# Substitutions in a minibinder against an Rrf2 family protein

The target, an Rrf2 family protein from Micromonosporaceae: MIRQVGPIPVRTDYAVRALATLAAHAPASVKAQLLAETHHIPLSYLYDVLSDLRRSELVHSQRGTDGGFTLTRAPSEITLGDVVRALDGAPGSGPPLRQRNESPDGLALRLQELWTAADTATMRVWDGVTLADLTGDRG

The starting binder, 82 residues long: HDEDEDDRELRRFLKYLLKRFDQIFGDAAKAAFKILKDLGDVSEEEIKEILREFWENFANHMAFLRRLIEFIRRRRRRRRRG

The two are predicted to dock like this:
Amino acid sequence: MIRQVGPIPVRTDYAVRALATLAAHAPASVKAQLLAETHHIPLSYLYDVLSDLRRSELVHSQRGTDGGFTLTRAPSEITLGDVVRALDGAPGSGPPLRQRNESPDGLALRLQELWTAADTATMRVWDGVTLADLTGDRG
Amino acid sequence: HDEDEDDRELRRFLKYLLKRFDQIFGDAAKAAFKILKDLGDVSEEEIKEILREFWENFANHMAFLRRLIEFIRRRRRRRRRG
């Protein structure tokens, strides 16, 4: 199964919106409540998104009641590929979904290699777009 | 004048992204068809299921790209006002 190769569009969109707001406020932290209100995202859903981004080391969270979120690095060092990988669970997300000997012709393996190549090319396109490019601060 | 150059750059950027994704998934679909045809009697049902997974993955990326385009356009309009 190759379904985990592509992004969940709504979840990834919300992540990009949150990250863009963090970039605009850097180095100041932004509370999840403000991000949720600004982008009209249910707060519990946003926390799930931020949890994924934190696990992938794209954001820091500050502890305490006045805590918030900040980027771990400059917006020019964060790619859309980083965001997609953080949310869709690709590499290391689980055991392989296929094996070479599942088909006498090797059909499943040949198709998986083809899909993997397409995904690699897709991620290279996303890796060419930084958060700074989206905010207009690249120049 | 900066506004005109920004709009042209944005359109060029978006056309590039759309072209790249169309080429990637189009080429992958064509290669998959060739593999399935060369291997002989693959049922139409099997072909449909395999292509459905391709197109779901492609559709997910295109849906994200569409949302990204809307985000960029809204952000640029705000900068022009402010």
């Amino acid at each position: 199964m190759i379904r985990q190769v592509g992004p969940i569009p709504v979840r990834t969109d919300y992540a990009v919106r949150a990250l863009a707001t963090l970039a605009a406020h850097a180095p100041a932290s932004v509370k999840a409540q403000l991000l949720a209100e600004t982008h009209h995202i249910p707060l519990s859903y946003l926390y799930d998104v931020l949890s994924d981004l934190r696990r992938s080391e794209l954001v820091h969270s500050q502890r305490g009641t006045d805590g918030g979120f900040t980027l771990t690095r400059a917006p020019s060092e964060i790619t859309l590929g980083d965001v997609v990988r953080a949310l869709d669970g690709a590499p290391g997300s689980g055991p392989p979904l296929r094996q070479r000997n599942e088909s006498p012709d090797g059909l499943a393996l040949r198709l998986q290699e083809l899909w993997t190549a397409a995904d690699t090319a897709t991620m290279r396109v996303w890796d060419g777009v930084t958060l700074a490019d989206l905010t207009g601060d690249r120049g | 004048h900066d506004e005109d150059e920004d709009d042209r750059e944005l359109r060029r950027f978006l056309k590039y992204l759309l072209k790249r994704f169309d080429q990637i998934f189009g080429d992958a679909a064509k290669a998959a068809f060739k593999i399935l045809k060369d291997l002989g009697d693959v049922s139409e049902e099997e072909i449909k299921e395999i292509l459905r997974e391709f197109w779901e993955n492609f559709a997910n990326h295109m849906a994200f790209l569409r949302r990204l385009i809307e985000f960029i356009r809204r952000r640029r309009r705000r900068r022009r006002r402010g």

The binder's two helices lay across a largely helical site. On the target, this included the stretch from Val5 to Ala24, a hydrophobic face from Leu107 to Trp126, and the region around Leu134. All structures, and all gains, losses and neutral effects described here, are computational estimates rather than measurements. Each trial modified the working design, meaning the best binder up to that point.

## Trial 1. Arg67 to Met

Arg67 to Met yielded a binder predicted to grip the target far less firmly. In the binder's second helix, Arg67 had lain against target Pro9 and Val10 and formed a salt bridge with Asp13. Methionine is long but uncharged, so losing that bridge probably explains why the variant could not be placed reliably on the target.

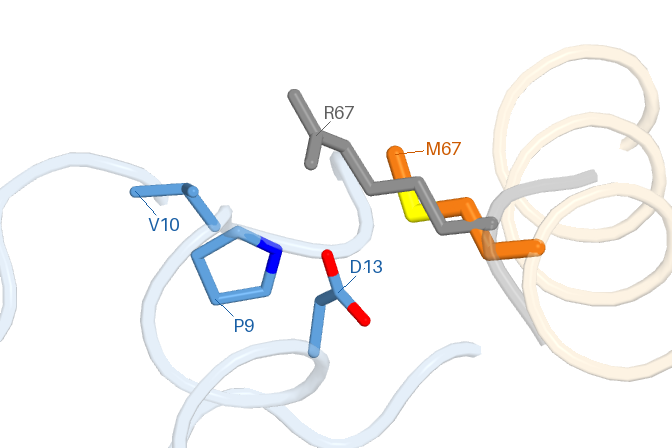
Binder Arg67 to Met, with the old side chain gray, the new one orange, and target Pro9, Val10 and Asp13 blue. In every panel, a dashed line is a polar contact in that particular model; the text follows the consensus of the predictions, so the two can differ.

## Trial 2. Phe54 to Met and Arg67 to Phe

For Phe54 to Met with Arg67 to Phe, the computed verdict was a large loss. No dependable binding arrangement emerged. The pair removed both an aromatic ring resting on target Trp115 and the charge facing target Asp13, and their effects could not be separated.

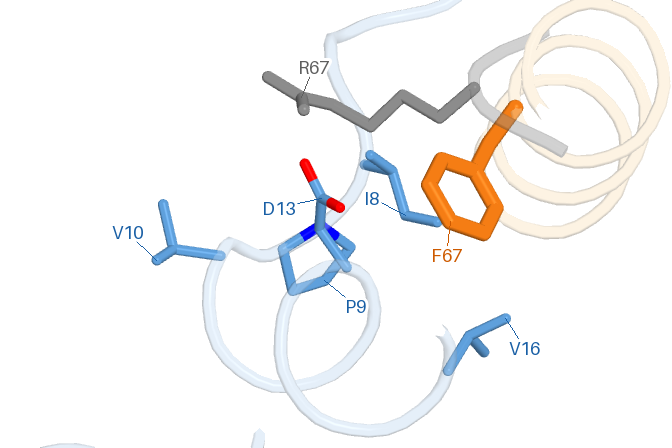
Binder Arg67 to Phe, with target Pro9, Val10 and Asp13.

## Trial 3. Ala32 to Tyr and Ala63 to Tyr

Ala32 to Tyr and Ala63 to Tyr, applied together, gave a much looser predicted binder. Ala32 had grazed target Leu111 and Leu114, while Ala63 met target Pro9. The variant's placement was uncertain, perhaps because a bulky ring did not fit at one or both positions.

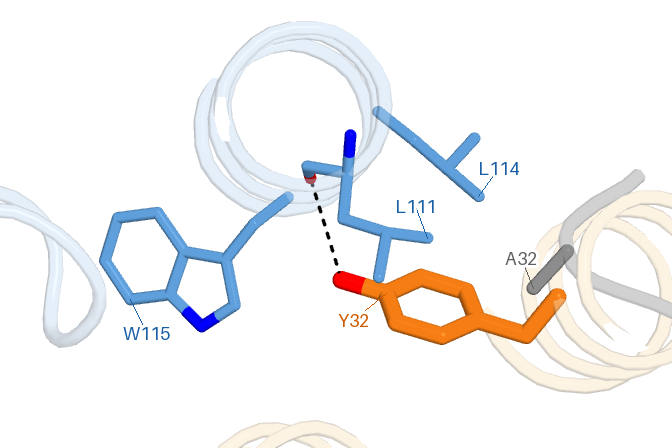
Binder Ala32 to Tyr, with target Leu111, Leu114 and Trp115.

## Trial 4. Glu56 to Gln and Phe64 to Leu

With Glu56 to Gln and Phe64 to Leu, modelled binding was about as strong as in the working design. Gln56 gave up a salt bridge to target Arg3, although binder Arg75 gained one to target Asp137. Leu64 retained the phenylalanine's contacts with target Thr12 and Trp126, suggesting that a smaller hydrophobic group could serve. Neither substitution was kept.

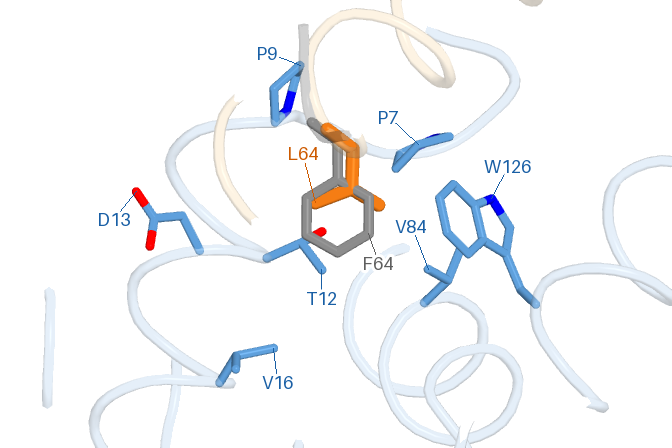
Binder Phe64 to Leu, with target Pro7, Thr12, Val16 and Trp126.

## Trial 5. Phe13 to Val and Arg75 to Phe

Phe13 to Val with Arg75 to Phe was expected to raise affinity greatly. Val13 still touched target Val129. Phe75 gave up the arginine's hydrogen bond to the backbone of target Thr135, but stayed against that residue and also reached Ala20. Nearby, binder Arg76 gained a hydrogen bond to the backbone of target Leu134. Better nonpolar packing plausibly helped, though neither substitution was tested alone. Both entered the working design.

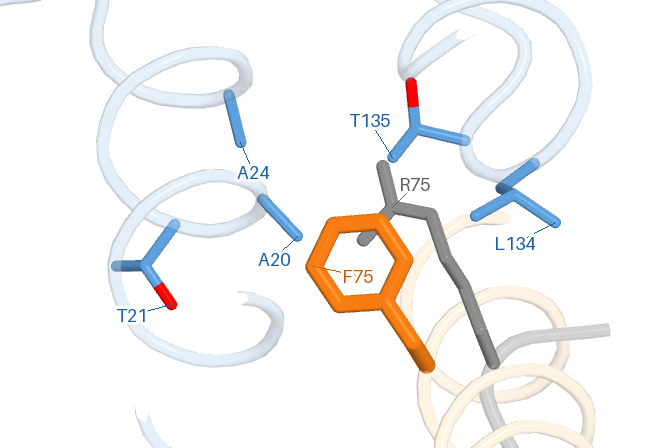
Binder Arg75 to Phe, with target Ala20, Thr21 and Thr135.

## Trial 6. Ala28 to Val and Asn57 to Tyr

The predicted effect of Ala28 to Val with Asn57 to Tyr was stronger binding. Val28 settled against target Leu114 and Ala118, which alanine had only brushed. Tyr57 kept the asparagine's contacts with target Val5 and Trp115, extended to Gly6 and Thr122, and hydrogen bonded to Asp119. Both larger side chains appeared to fill available space, and both were carried forward.

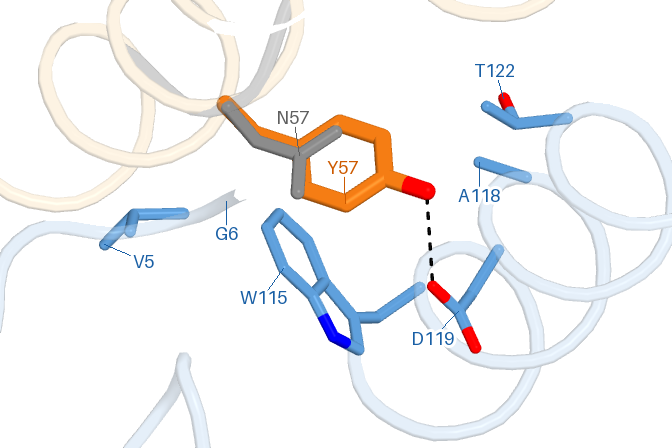
Binder Asn57 to Tyr, with target Val5, Trp115, Asp119 and Thr122.

## Trial 7. Ile24 to Phe and Arg76 to Ser

Ile24 to Phe with Arg76 to Ser produced a binder predicted to hold the target far more weakly. Its position on the target could not be established. Phenylalanine may have crowded target Ala121, where Ile24 had rested, and serine may have been too short to replace the arginine's hydrogen bonds to the backbone of target Asp133 and Leu134.

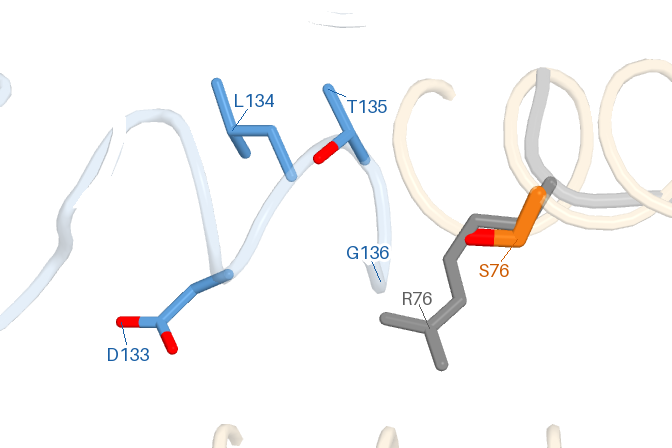
Binder Arg76 to Ser, with target Asp133, Leu134 and Thr135.

## Trial 8. Glu46 to Gln and Arg67 to Trp

For Glu46 to Gln with Arg67 to Trp, the computed verdict was a loss. Binder position 46 made no lasting contact in either form. Trp67 lay against target Ile8, Asp13 and Val16 but could form no salt bridge, suggesting that added packing did not replace the charge.

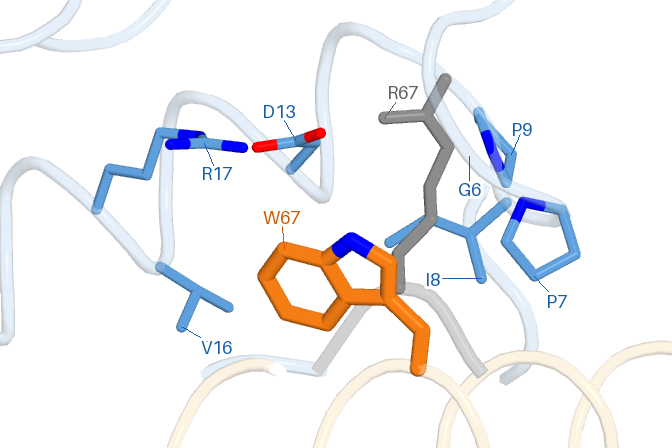
Binder Arg67 to Trp, with target Ile8, Asp13 and Val16.

## Trial 9. Ile50 to Asn and Arg67 to Asn

Ile50 to Asn and Arg67 to Asn together gave a looser binder in the prediction. Asn50 still met target Leu111, but brought a polar amide to a nonpolar neighbour. The short, neutral Asn67 scarcely reached target Asp13. Either change could have contributed.

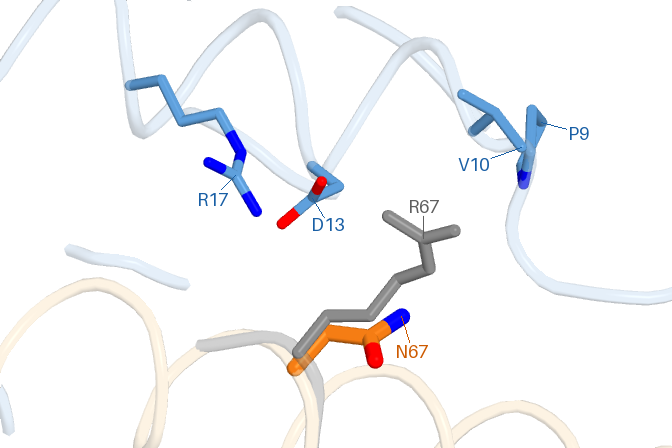
Binder Arg67 to Asn, with target Pro9, Val10 and Asp13.

## Trial 10. Arg76 to Ile

In the Arg76 to Ile variant, predicted binding was weaker than in the working design. Isoleucine touched target Ala20 and Thr135, but its side chain could not hydrogen bond to the backbone of Asp133 and Leu134. This lone substitution suggested that those bonds were worth more than the new packing.

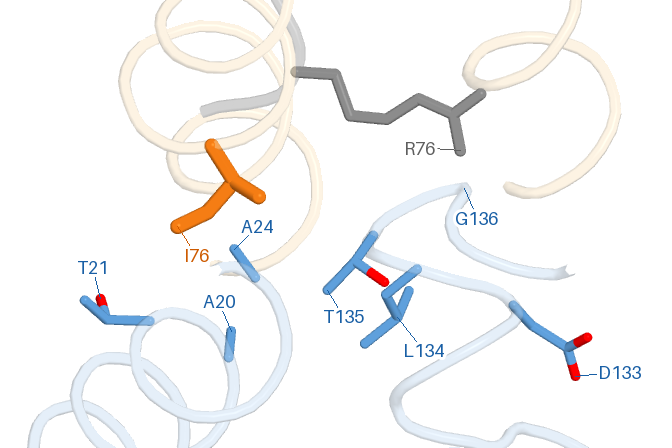
Binder Arg76 to Ile, with target Ala20, Asp133, Leu134 and Thr135.

## Trial 11. Arg20 to Asp and Phe64 to Tyr

Arg20 to Asp with Phe64 to Tyr was expected to leave affinity about intact. Asp20 remained against target Val125 despite the reversed charge. Tyr64 kept target Trp126 and added a hydrogen bond to Asp13, perhaps offsetting lost contacts that included Val16 and Val84. The pair was not adopted.

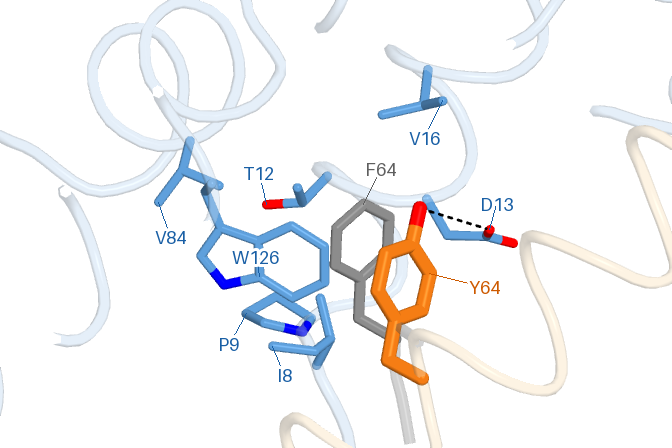
Binder Phe64 to Tyr, with target Ile8, Asp13, Val16 and Trp126.

## Trial 12. Leu39 to Pro

The predicted effect of Leu39 to Pro was neither stronger nor weaker binding. Proline largely withdrew from target Leu107, suggesting that this contact from the binder's first helix contributed little. Leu39 stayed.

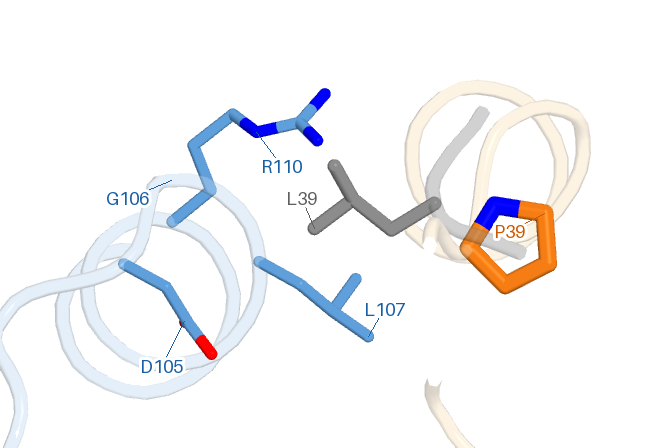
Binder Leu39 to Pro, with target Leu107 and Arg110.

## Trial 13. Arg20 to Leu and Phe21 to Leu

Arg20 to Leu with Phe21 to Leu yielded a binder predicted to grip less firmly. Leu20 still touched target Val125, and Leu21 still touched Thr122, Val125 and Trp126, so these contacts did not explain the decline. Leucine may have filled the ring's space less well, and a few contacts elsewhere disappeared, including binder Val13 with target Val129.

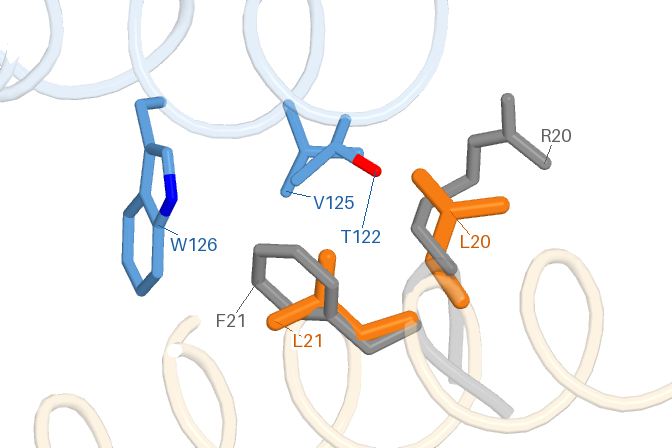
Binder Phe21 to Leu and Arg20 to Leu, with target Thr122, Val125 and Trp126.

## Trial 14. Ala29 to Met

For Ala29 to Met, the computed verdict was a gain. Neither side chain, in the binder's first helix, touched the target persistently, so the contacts offered no explanation. Met29 joined the working design.

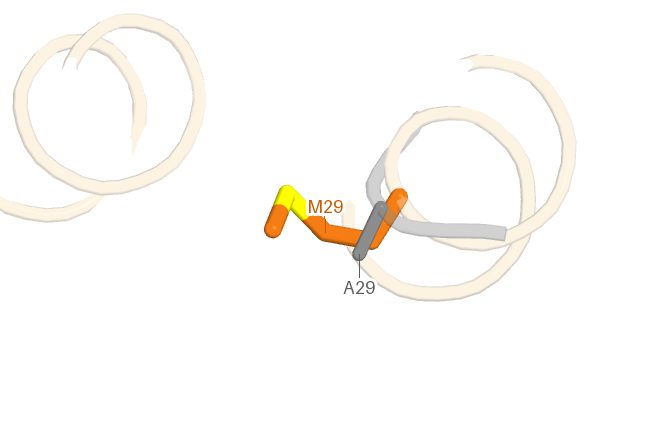
Binder Ala29 to Met, with no target residue close enough to be drawn.

## Trial 15. Ala32 to Leu and Glu53 to Gln

Ala32 to Leu and Glu53 to Gln gave a binder predicted to be roughly equivalent to the working design. Gln53 stayed against target Trp115. Leu32 made fuller contact with target Leu114, but binder Ala31 lost its own, possibly cancelling any benefit. Neither substitution was retained.

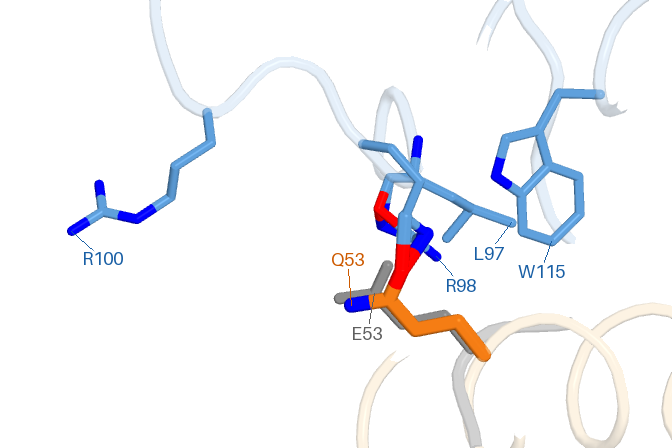
Binder Glu53 to Gln, with target Leu97, Arg100 and Trp115.

## Trial 16. His61 to Ala and Arg76 to Ile

With His61 to Ala and Arg76 to Ile, modelled binding was far weaker. His61 had lain against target Ile8 and Trp126 and hydrogen bonded to the latter, whereas alanine only skimmed the surface. Ile76 lost the hydrogen bond to the backbone of target Leu134. The decline exceeded that seen earlier for Ile76 alone, suggesting that the histidine also mattered.

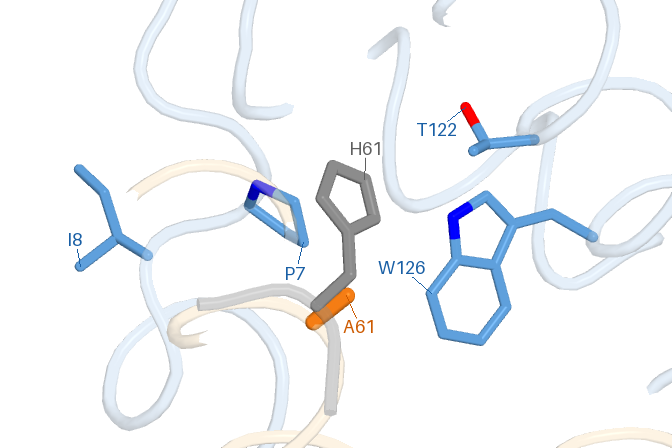
Binder His61 to Ala, with target Pro7, Ile8 and Trp126.

## Trial 17. Leu17 to Gln and His61 to Ala

Leu17 to Gln with His61 to Ala was expected to lower affinity sharply. Polar Gln17 kept target Val129 but exchanged Trp126 for Val125, and Ala61 again lacked the hydrogen bond. Together they left target Trp126 less well covered, a plausible cause. As in the previous trial, binder Tyr57 also lost its packing against target Asp119.

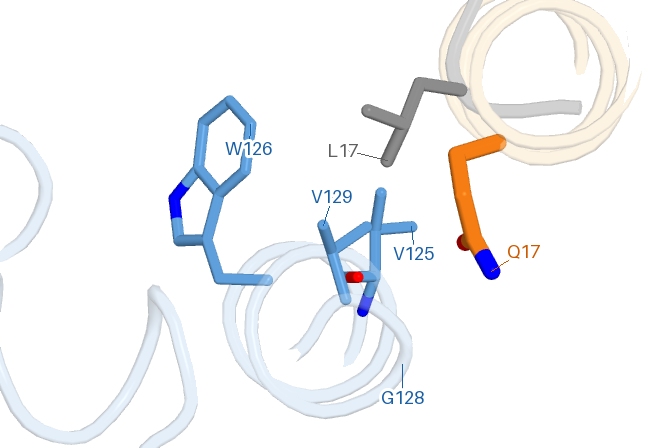
Binder Leu17 to Gln, with target Val125, Trp126 and Val129.

## Trial 18. Asp38 to Glu

The predicted effect of Asp38 to Glu was essentially unchanged binding. The longer side chain formed a salt bridge with target Arg110, where aspartate had made no lasting contact. Competition from water may have limited its value, and Asp38 remained.

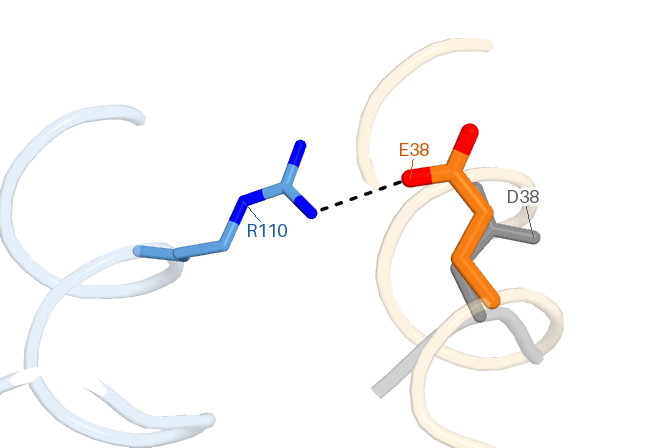
Binder Asp38 to Glu, with target Arg110.

## Trial 19. Glu53 to Gln and Leu68 to Met

Glu53 to Gln with Leu68 to Met yielded a binder predicted to grip about as firmly as the working design. Gln53 eased away from target Trp115, while Met68 kept target Leu134 and added Leu80. These modest shifts may have balanced, and neither substitution was kept.

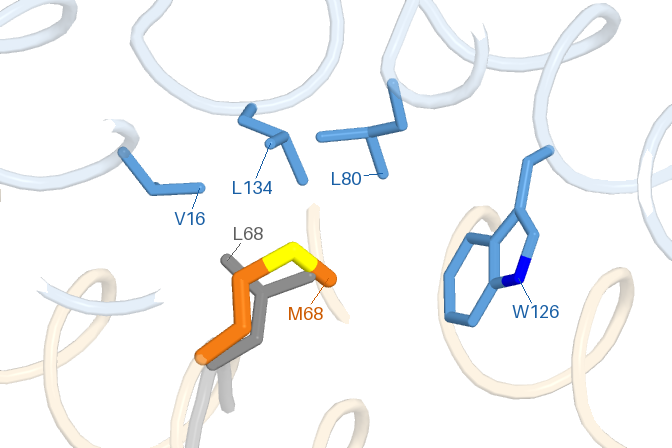
Binder Leu68 to Met, with target Val16, Leu80 and Leu134.

## What the target wants from a binder

The best design overall was the working design from trial 14: HDEDEDDRELRRVLKYLLKRFDQIFGDVMKAAFKILKDLGDVSEEEIKEILREFWEYFANHMAFLRRLIEFIRRFRRRRRRG

It combined Phe13 to Val, Ala28 to Val, Ala29 to Met, Asn57 to Tyr and Arg75 to Phe. It was predicted to bind far better than the starting binder, and its interface was modelled with confidence.

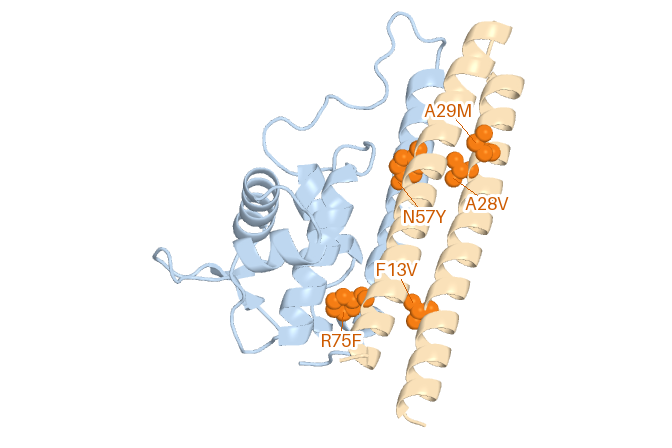
The final complex, with the target pale blue, the binder pale orange, and side chains that differ from the start as orange spheres.

The predictions favored a hydrophobic interface with a few well-placed polar groups. The clearest were binder Arg67, paired with target Asp13, and binder Arg76, bonded to the target backbone at Leu134. Binder His61 appeared to need its hydrogen bond to target Trp126, with binder Leu17 and Phe21 covering the same tryptophan, although these were only changed in pairs.

Gains, also in pairs, came with binder Val28 against target Leu114 and Ala118, Tyr57 reaching target Asp119, and Phe75 against target Ala20, alongside binder Val13. Met29 helped for no evident reason. Binder position 64 accepted leucine or tyrosine, position 68 accepted methionine, and position 39 tolerated proline.

The predictions argued against uncharged residues at binder positions 67 and 76 and against alanine at 61. They also advised caution with aromatic rings at 24, 32 and 63, and with a polar residue at 17 or 50. An extra contact, even a salt bridge, did not guarantee better predicted binding.